# Editing a nanobody against a HicB family antitoxin

The target is a bacterial HicB family antitoxin, possibly just one domain of it: MKNYFEYKGYIGTVEFSAEDKIFFGKIQGINDLVTFEGSSVDELEKSFQESVLDYLDTCVSLNKAPEKVFKGSFNVRISKELHQKTALLAFKKGLNLNDIVKEALNYIVKHEEVLG

The starting binder is a 125-residue nanobody (VHH): AVQLQASGGGFVQPGGSLRLSCAASGFTSSIKIMGWFRQAPGKEREFVSAIFWVIGITYYADSVKGRFTISRDNSKNTVYLQMNSLRAEDTATYYCAAKTSNILSEEAMMAAEYWGQGTQVTVSS

Structure prediction before any mutation:
């Protein structure tokens, strides 16, 4: 189940304002504050896509590189046992822990059936 | 085109309050964000506050947080700035601005398409 929109590498939240009685959202992972709104899910998604295009156009106008939502790093919490096994595997293969994790994630992304 | 008319400036003692108004007219359906800037003599224009027109989300410069409140009345095409606990440092010409895009940052607001003529706020004992 997915409670966000994706467009051109940007993520948009899906929220409801009881005060204004409208759906709205914000573009995540950028320093600028960008909102969009709509009276239906279809309108909200269209508004999100338009706001992403508008953000990109504004960056051009200001001679500013668009910010990237995904920076390529994040935190995970795993069991001590899994951590040890992964670290030992990395040592055995002459790799660092990060290399093992990147390979595992790449595999999962290409083999969704592993998740069910 | 959009025209902005700011009003409500005046003379006030430190600790006092003022409420600024900015009425928009013309092709106002294009407006997405309205906000306020100020400029003291000899200083650069600085961002004060902004509000998204439809959803009402607000943003404030650190120097005014907790003292100033921005609001809007869509039926009157007007944005307000309630300024409380005024200080001598708040003395400036206050300009309202309007943008047709949904991007709010101090940098993006400085590039707003429409500007009012400003209203003078003087805080002095």
């Amino acid at each position: 189940m997915k409670n966000y929109f994706e467009y051109k590498g940007y993520i948009g939240t899906v929220e409801f304002s009881a005060e204004d009685k409208i759906f709205f959202g914000k573009i995540q992972g950028i320093n600028d504050l960008v909102t969009f709104e709509g009276s239906s899910v279809d309108e909200l998604e269209k508004s999100f896509q338009e706001s992403v295009l508008d953000y990109l156009d504004t960056c051009v106008s200001l001679n500013k590189a668009p910010e990237k939502v995904f920076k390529g790093s994040f935190n995970v919490r795993i069991s001590k046992e899994l951590h040890q096994k992964t670290a030992l595997l990395a040592f055995k293969k002459g790799l660092n822990l990060n290399d093992i994790v990147k390979e595992a994630l790449n595999y999962i992304v290409k083999h969704e059936e592993v998740l069910g | 085109a959009v025209q902005l008319q700011a009003s409500g400036g005046g003379f006030v003692q430190p600790g006092g309050s003022l409420r600024l108004s900015c009425a928009a007219s013309g092709f106002t359906s294009s407006i997405k964000i309205m906000g306020w800037f100020r400029q003291a003599p000899g200083k650069e224009r600085e961002f004060v506050s902004a509000i998204f027109w439809v959803i009402g989300i607000t943003y404030y410069a650190d120097s005014v947080k907790g003292r100033f409140t921005i609001s809007r009345d869509n039926s009157k095409n007007t944005v307000y700035l309630q300024m409380n606990s005024l200080r001598a440092e708040d003395t400036a010409t206050y300009y309202c601005a309007a943008k047709t895009s949904n991007i709010l940052s101090e940098e993006a607001m400085m590039a707003a398409e429409y500007w009012g003529q400003g209203t003078q706020v003087t805080v002095s004992s």

The site includes target strand residues I22, F24, K26 and T35 to E37, a helical face running from S47 to L62, and loop residues D20, D32 to V34 and K64. Numbering is sequential along each chain, not by an antibody scheme.

At the start, binder CDR2 rests against the strands, CDR3 reaches between the helix and target residues 32 to 35, and framework R72 forms a salt bridge with target D20. All structures and changes in binding here are computed rather than measured.

## N102R

Taken on its own, N102R is predicted to favor binding. The original asparagine lies against target T35 and hydrogen-bonds to its backbone, while its own backbone bonds to target D54. Arginine instead forms salt bridges with target E37 and E50, hydrogen-bonds to S47 and leans on S51. A long, positive side chain plausibly suits this acidic stretch between strand and helix. Binder S101 and E107 also pick up target D54 and L62, respectively. This mutant becomes the current lead.

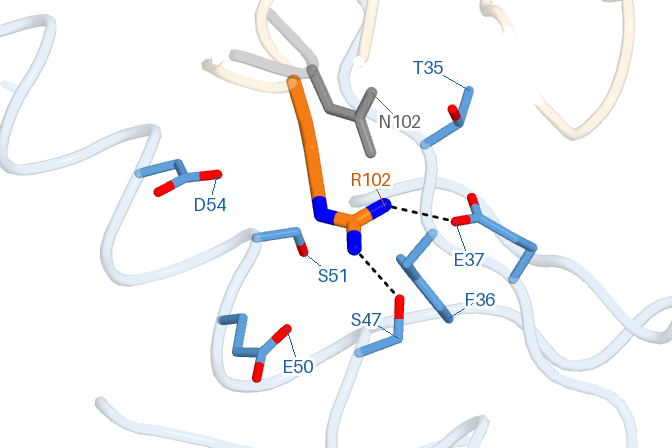
N102R, with the old side chain gray, the new one orange, and target residues including E37, S47 and E50 blue. These views use one predicted model apiece and draw its polar contacts as dashes; only those that persist from model to model count as bonds in the text.

## V54P and A111V

With V54P and A111V in place, the binder matches the current lead in predicted binding. Proline touches target E37 as valine does, and binder V111 firms up a marginal contact with target L62. The extra nonpolar contact brings no evident benefit in this pairing, and neither edit is kept.

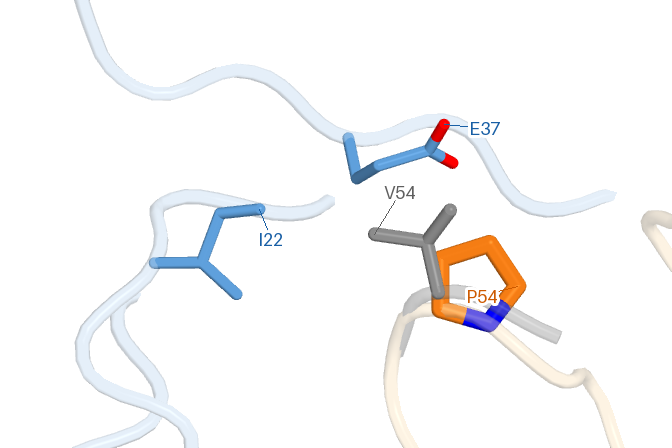
V54P beside target I22 and E37.

## S105Y

S105Y makes predicted binding much weaker. Serine only grazes target D32, whereas tyrosine spreads across target D32, T58, L62 and K64. Meanwhile, binder R102 loses target S47 and E50, and binder S101 loses target D54. The ring may gain its contacts by displacing the rest of CDR3. Serine stays.

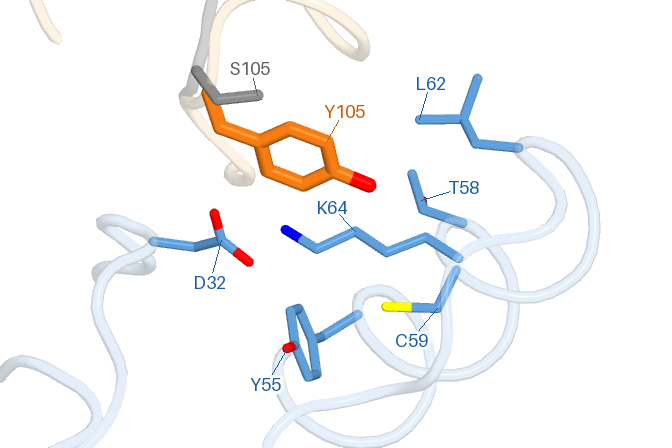
S105Y among target D32, T58, L62 and K64.

## V54A and I103F

Taken together, V54A and I103F appear to favor binding in the model. Alanine keeps the contact with target E37. Phenylalanine retains isoleucine's contacts with target D32, V34, Y55 and T58, and trades D54 for K64. Binder I55 also gains target T35, and binder R102 settles against target T35 and F36. The ring may fill the partly hydrophobic space between loop and helix better, though neither edit is tested alone. Both enter the current lead.

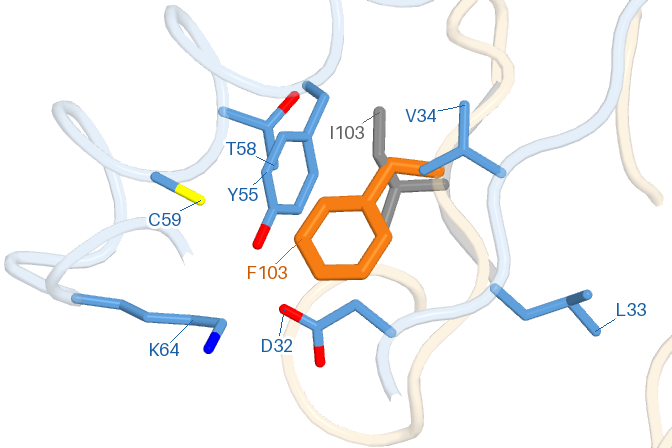
I103F with target D32, V34, Y55, T58 and K64.

## A108T

With A108T in place, the binder is expected to match the current lead. Alanine and threonine both just skim target T58 and L62, which suggests a peripheral position. Binder L104 gains some contact with target L33, but the edit is not carried forward.

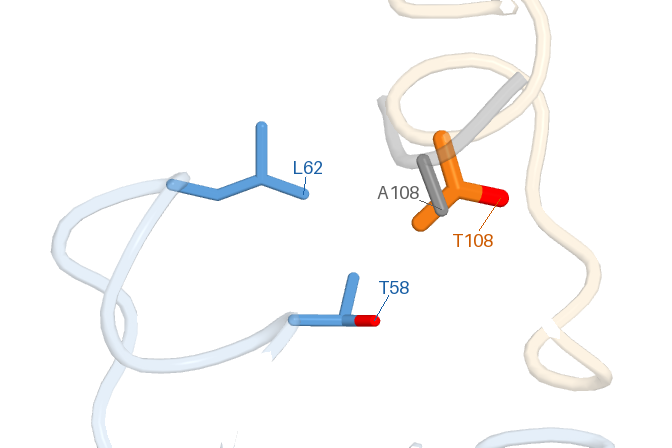
A108T near target T58 and L62.

## I55K and R102F

I55K and R102F make computed binding much weaker. Lysine keeps target F24 and adds a salt bridge to D20, but gives up T35. Phenylalanine still touches target T35 and S51, yet cannot reproduce arginine's salt bridges to E37 and E50 or its hydrogen bond to S47. Losing that polar network is a likely cause, although the lysine may contribute. Both edits are dropped.

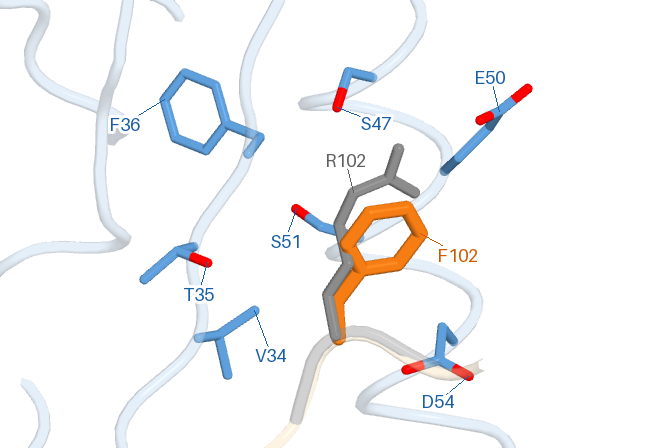
R102F with target T35, S47, E50, S51 and D54.

## A54Y, I55F and L104V

As a group, A54Y, I55F and L104V are predicted to disfavor binding strongly. Tyrosine still meets target E37, phenylalanine adds E37 to the existing F24 and T35 contacts, and valine preserves the backbone hydrogen bond with target L33. Binder K32 even gains a salt bridge to target E37. The contacts do not explain this loss, and the current lead stands.

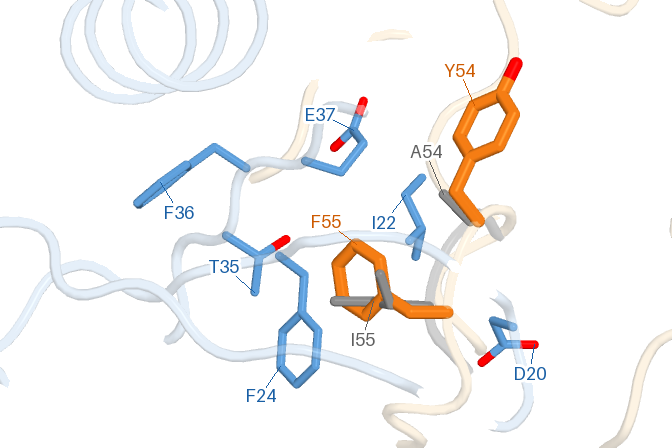
I55F and A54Y with target F24, T35 and E37.

## F52H, R102H and F103D

With F52H, R102H and F103D in place, the binder falls far below the current lead in the prediction. Beforehand, binder F52 covers target L33 and T35, binder R102 bridges to target E37 and E50, and binder F103 sits against target V34 and Y55. The mutant cannot be placed reliably, so its contacts are unknown. Removing a positive charge and adding a negative one near an acidic surface could plausibly be costly. None of the edits is kept.

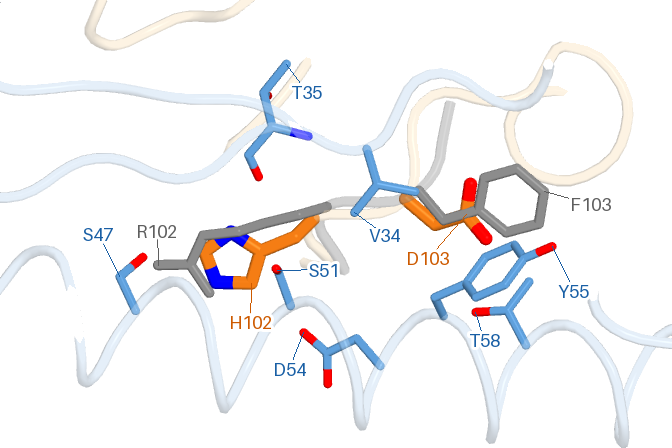
R102H and F103D with target V34, T35, S51, D54 and Y55.

## I57M, R102L and L104Y

I57M, R102L and L104Y make modelled binding weaker. Methionine leaves target F24 and only brushes K26 and T35. Leucine lies along target T35 to E37 and hydrogen-bonds to T35 through its backbone, but arginine's salt bridges and its bond to S47 are gone. Tyrosine keeps the backbone bond with target L33 and also rests against it.

Contacts shift elsewhere too: binder K32 gains a salt bridge to target E37, while binder F103 loses target K64. The gains apparently fail to cover the losses, and the mutant is set aside.

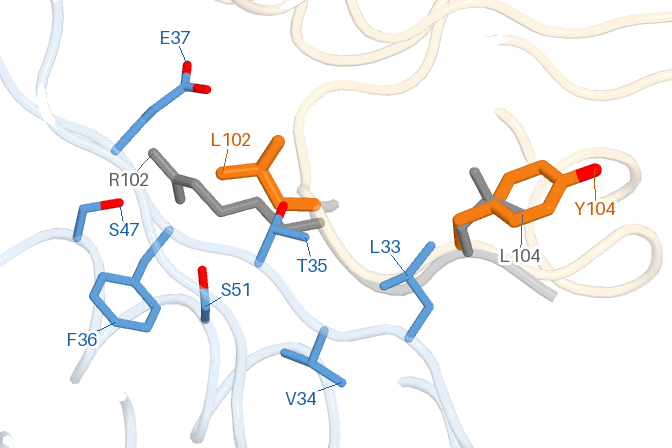
R102L and L104Y along target L33 to E37.

## E107D and A108T

Taken as a pair, E107D and A108T appear binding-neutral in the model. The shorter aspartate loses glutamate's contact with target L62, and threonine remains at the fringe of target T58 and L62. Binder R102 also loses its salt bridge to target E50, hinting that this particular bridge is dispensable. The current lead is unchanged.

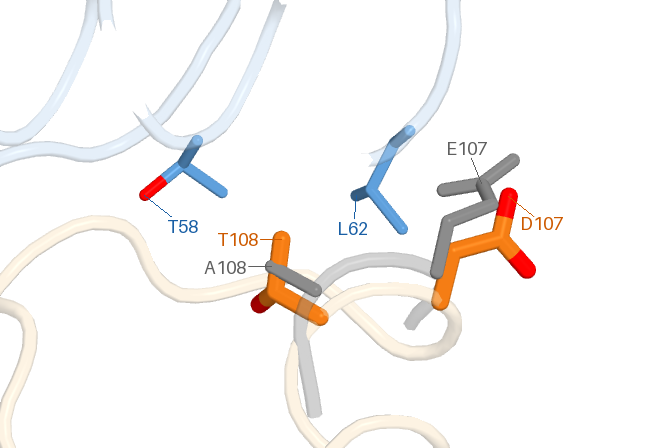
A108T and E107D near target T58 and L62.

## F52V, K99L and A108T

With F52V, K99L and A108T in place, the binder is predicted to outperform the current lead. Valine gives up phenylalanine's contact with target L33 and scarcely reaches T35. Binder position 99 has no stable target contact before or after, and position 108 stays marginal.

The gains are elsewhere: binder S101 hydrogen-bonds to target D54 and T58, and binder L104 closes against target L33. Binder R102, meanwhile, loses target T35, F36 and E50. CDR3 may be settling differently in response to the edits. A108T is neutral alone, which points toward F52V, K99L or the combination without separating them. All three join the current lead.

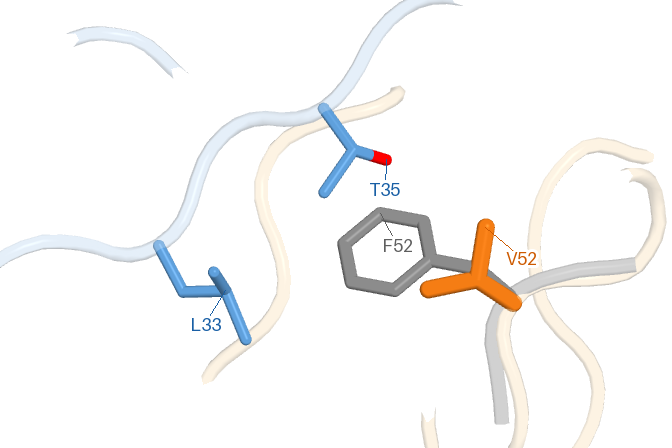
F52V beside target L33 and T35.

## I55V and F103V

I55V and F103V make predicted binding weaker. Binder V55 holds target F24 but loses T35. Binder V103 keeps most of the ring's neighbors, exchanging target K64 for D54. Both side chains shrink, so looser packing is a reasonable inference, and the return of the bridge from binder R102 to target E50 does not compensate. Neither edit is retained.

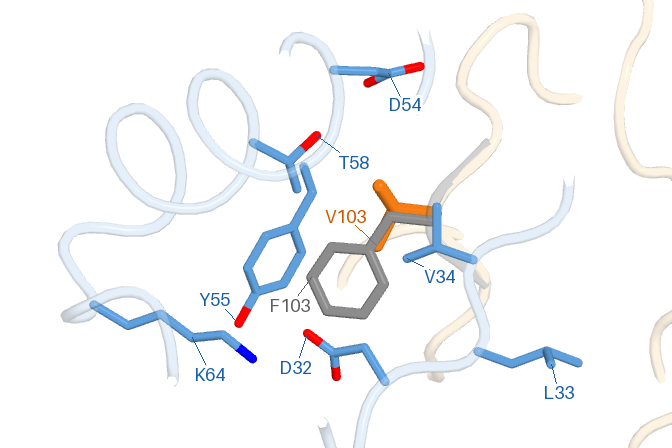
F103V with target V34, D54, Y55, T58 and K64.

## E107D

Taken on its own, E107D is computed to be binding-neutral. Glutamate rests against target L62 and aspartate hardly reaches it, so this contact probably contributes little. The current lead keeps glutamate.

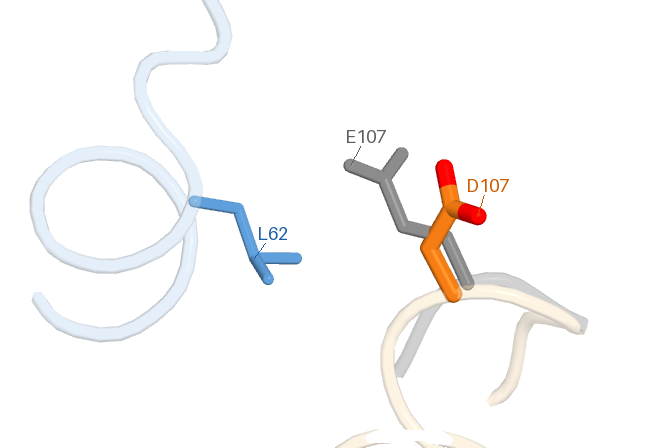
E107D beside target L62.

## I55P, G56S and R102N

With I55P, G56S and R102N in place, the binder is expected to underperform the current lead. Proline retains target F24 but not T35, and serine comes just within reach of target D20, where glycine has no lasting contact. Asparagine makes a backbone hydrogen bond with target T35 in place of arginine's links to E37, S47, S51 and D54.

Binder K32 picks up target E37, but binder A54 loses it, and binder S101 loses its bond to target T58. The result fits the earlier advantage of arginine over asparagine, though the CDR2 edits may share the blame. None is kept.

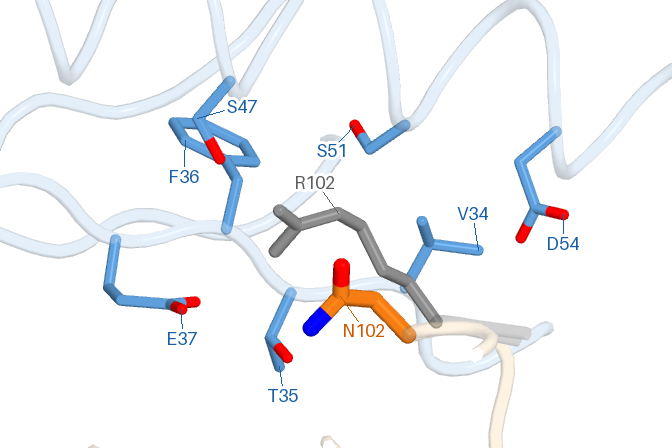
R102N with target T35, E37, S47, S51 and D54.

## T100L

T100L makes predicted binding no different. Either side chain has only a glancing encounter with target D54, probably leaving the added hydrophobic bulk little to engage. Threonine stays.

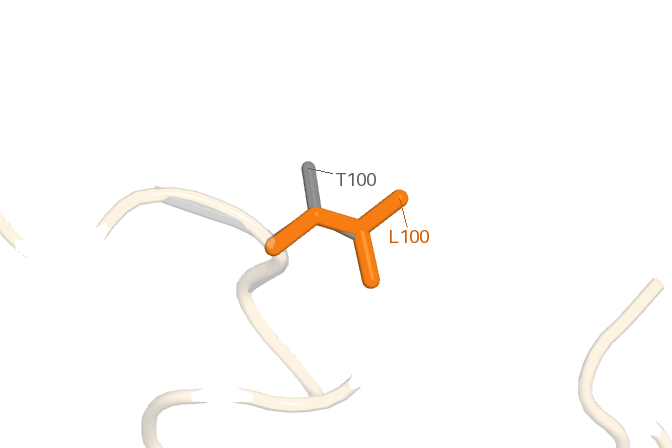
T100L, with no target residue close enough to be drawn.

## The resulting design and what the target wants

The best design overall carries F52V, V54A, K99L, N102R, I103F and A108T. It is predicted to bind far better than the start, with a confidently modelled interface.

Its sequence is: AVQLQASGGGFVQPGGSLRLSCAASGFTSSIKIMGWFRQAPGKEREFVSAIVWAIGITYYADSVKGRFTISRDNSKNTVYLQMNSLRAEDTATYYCAALTSRFLSEETMMAAEYWGQGTQVTVSS

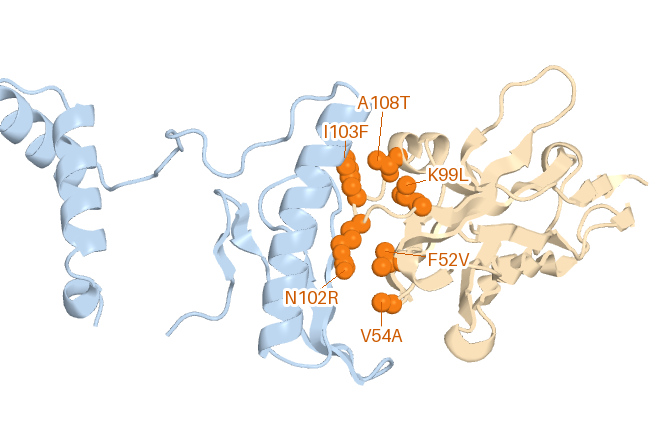
The whole final complex, with the target pale blue, the binder pale orange and side chains that differ from the start as orange spheres.

The predictions favor an interface centered on binder positions 101 to 104. The clearest preference is for arginine at 102, long and positive enough to reach target E37 and S47. Every mutant replacing it fares worse, although each carries other edits too. Around it, the favored design has a small hydroxyl side chain at 101 for target D54 and T58, an aromatic ring at 103 against target V34 and Y55, and a backbone hydrogen bond from 104 to target L33. The case for the ring rests on combined edits, and position 101 is never varied.

Outside CDR3, the favored binder keeps a small residue at 54 beside target E37, hydrophobic isoleucine at 55 over target F24 and T35, and R72 paired with target D20. Binder positions 100, 107 and 108 tolerate the edits tried. The predictions argue against a bulky ring at 105 and, less cleanly, against shrinking or charging 103 or putting aromatics at both 54 and 55. Extra contacts alone are a poor guide here, so check what each edit does to the rest of CDR3.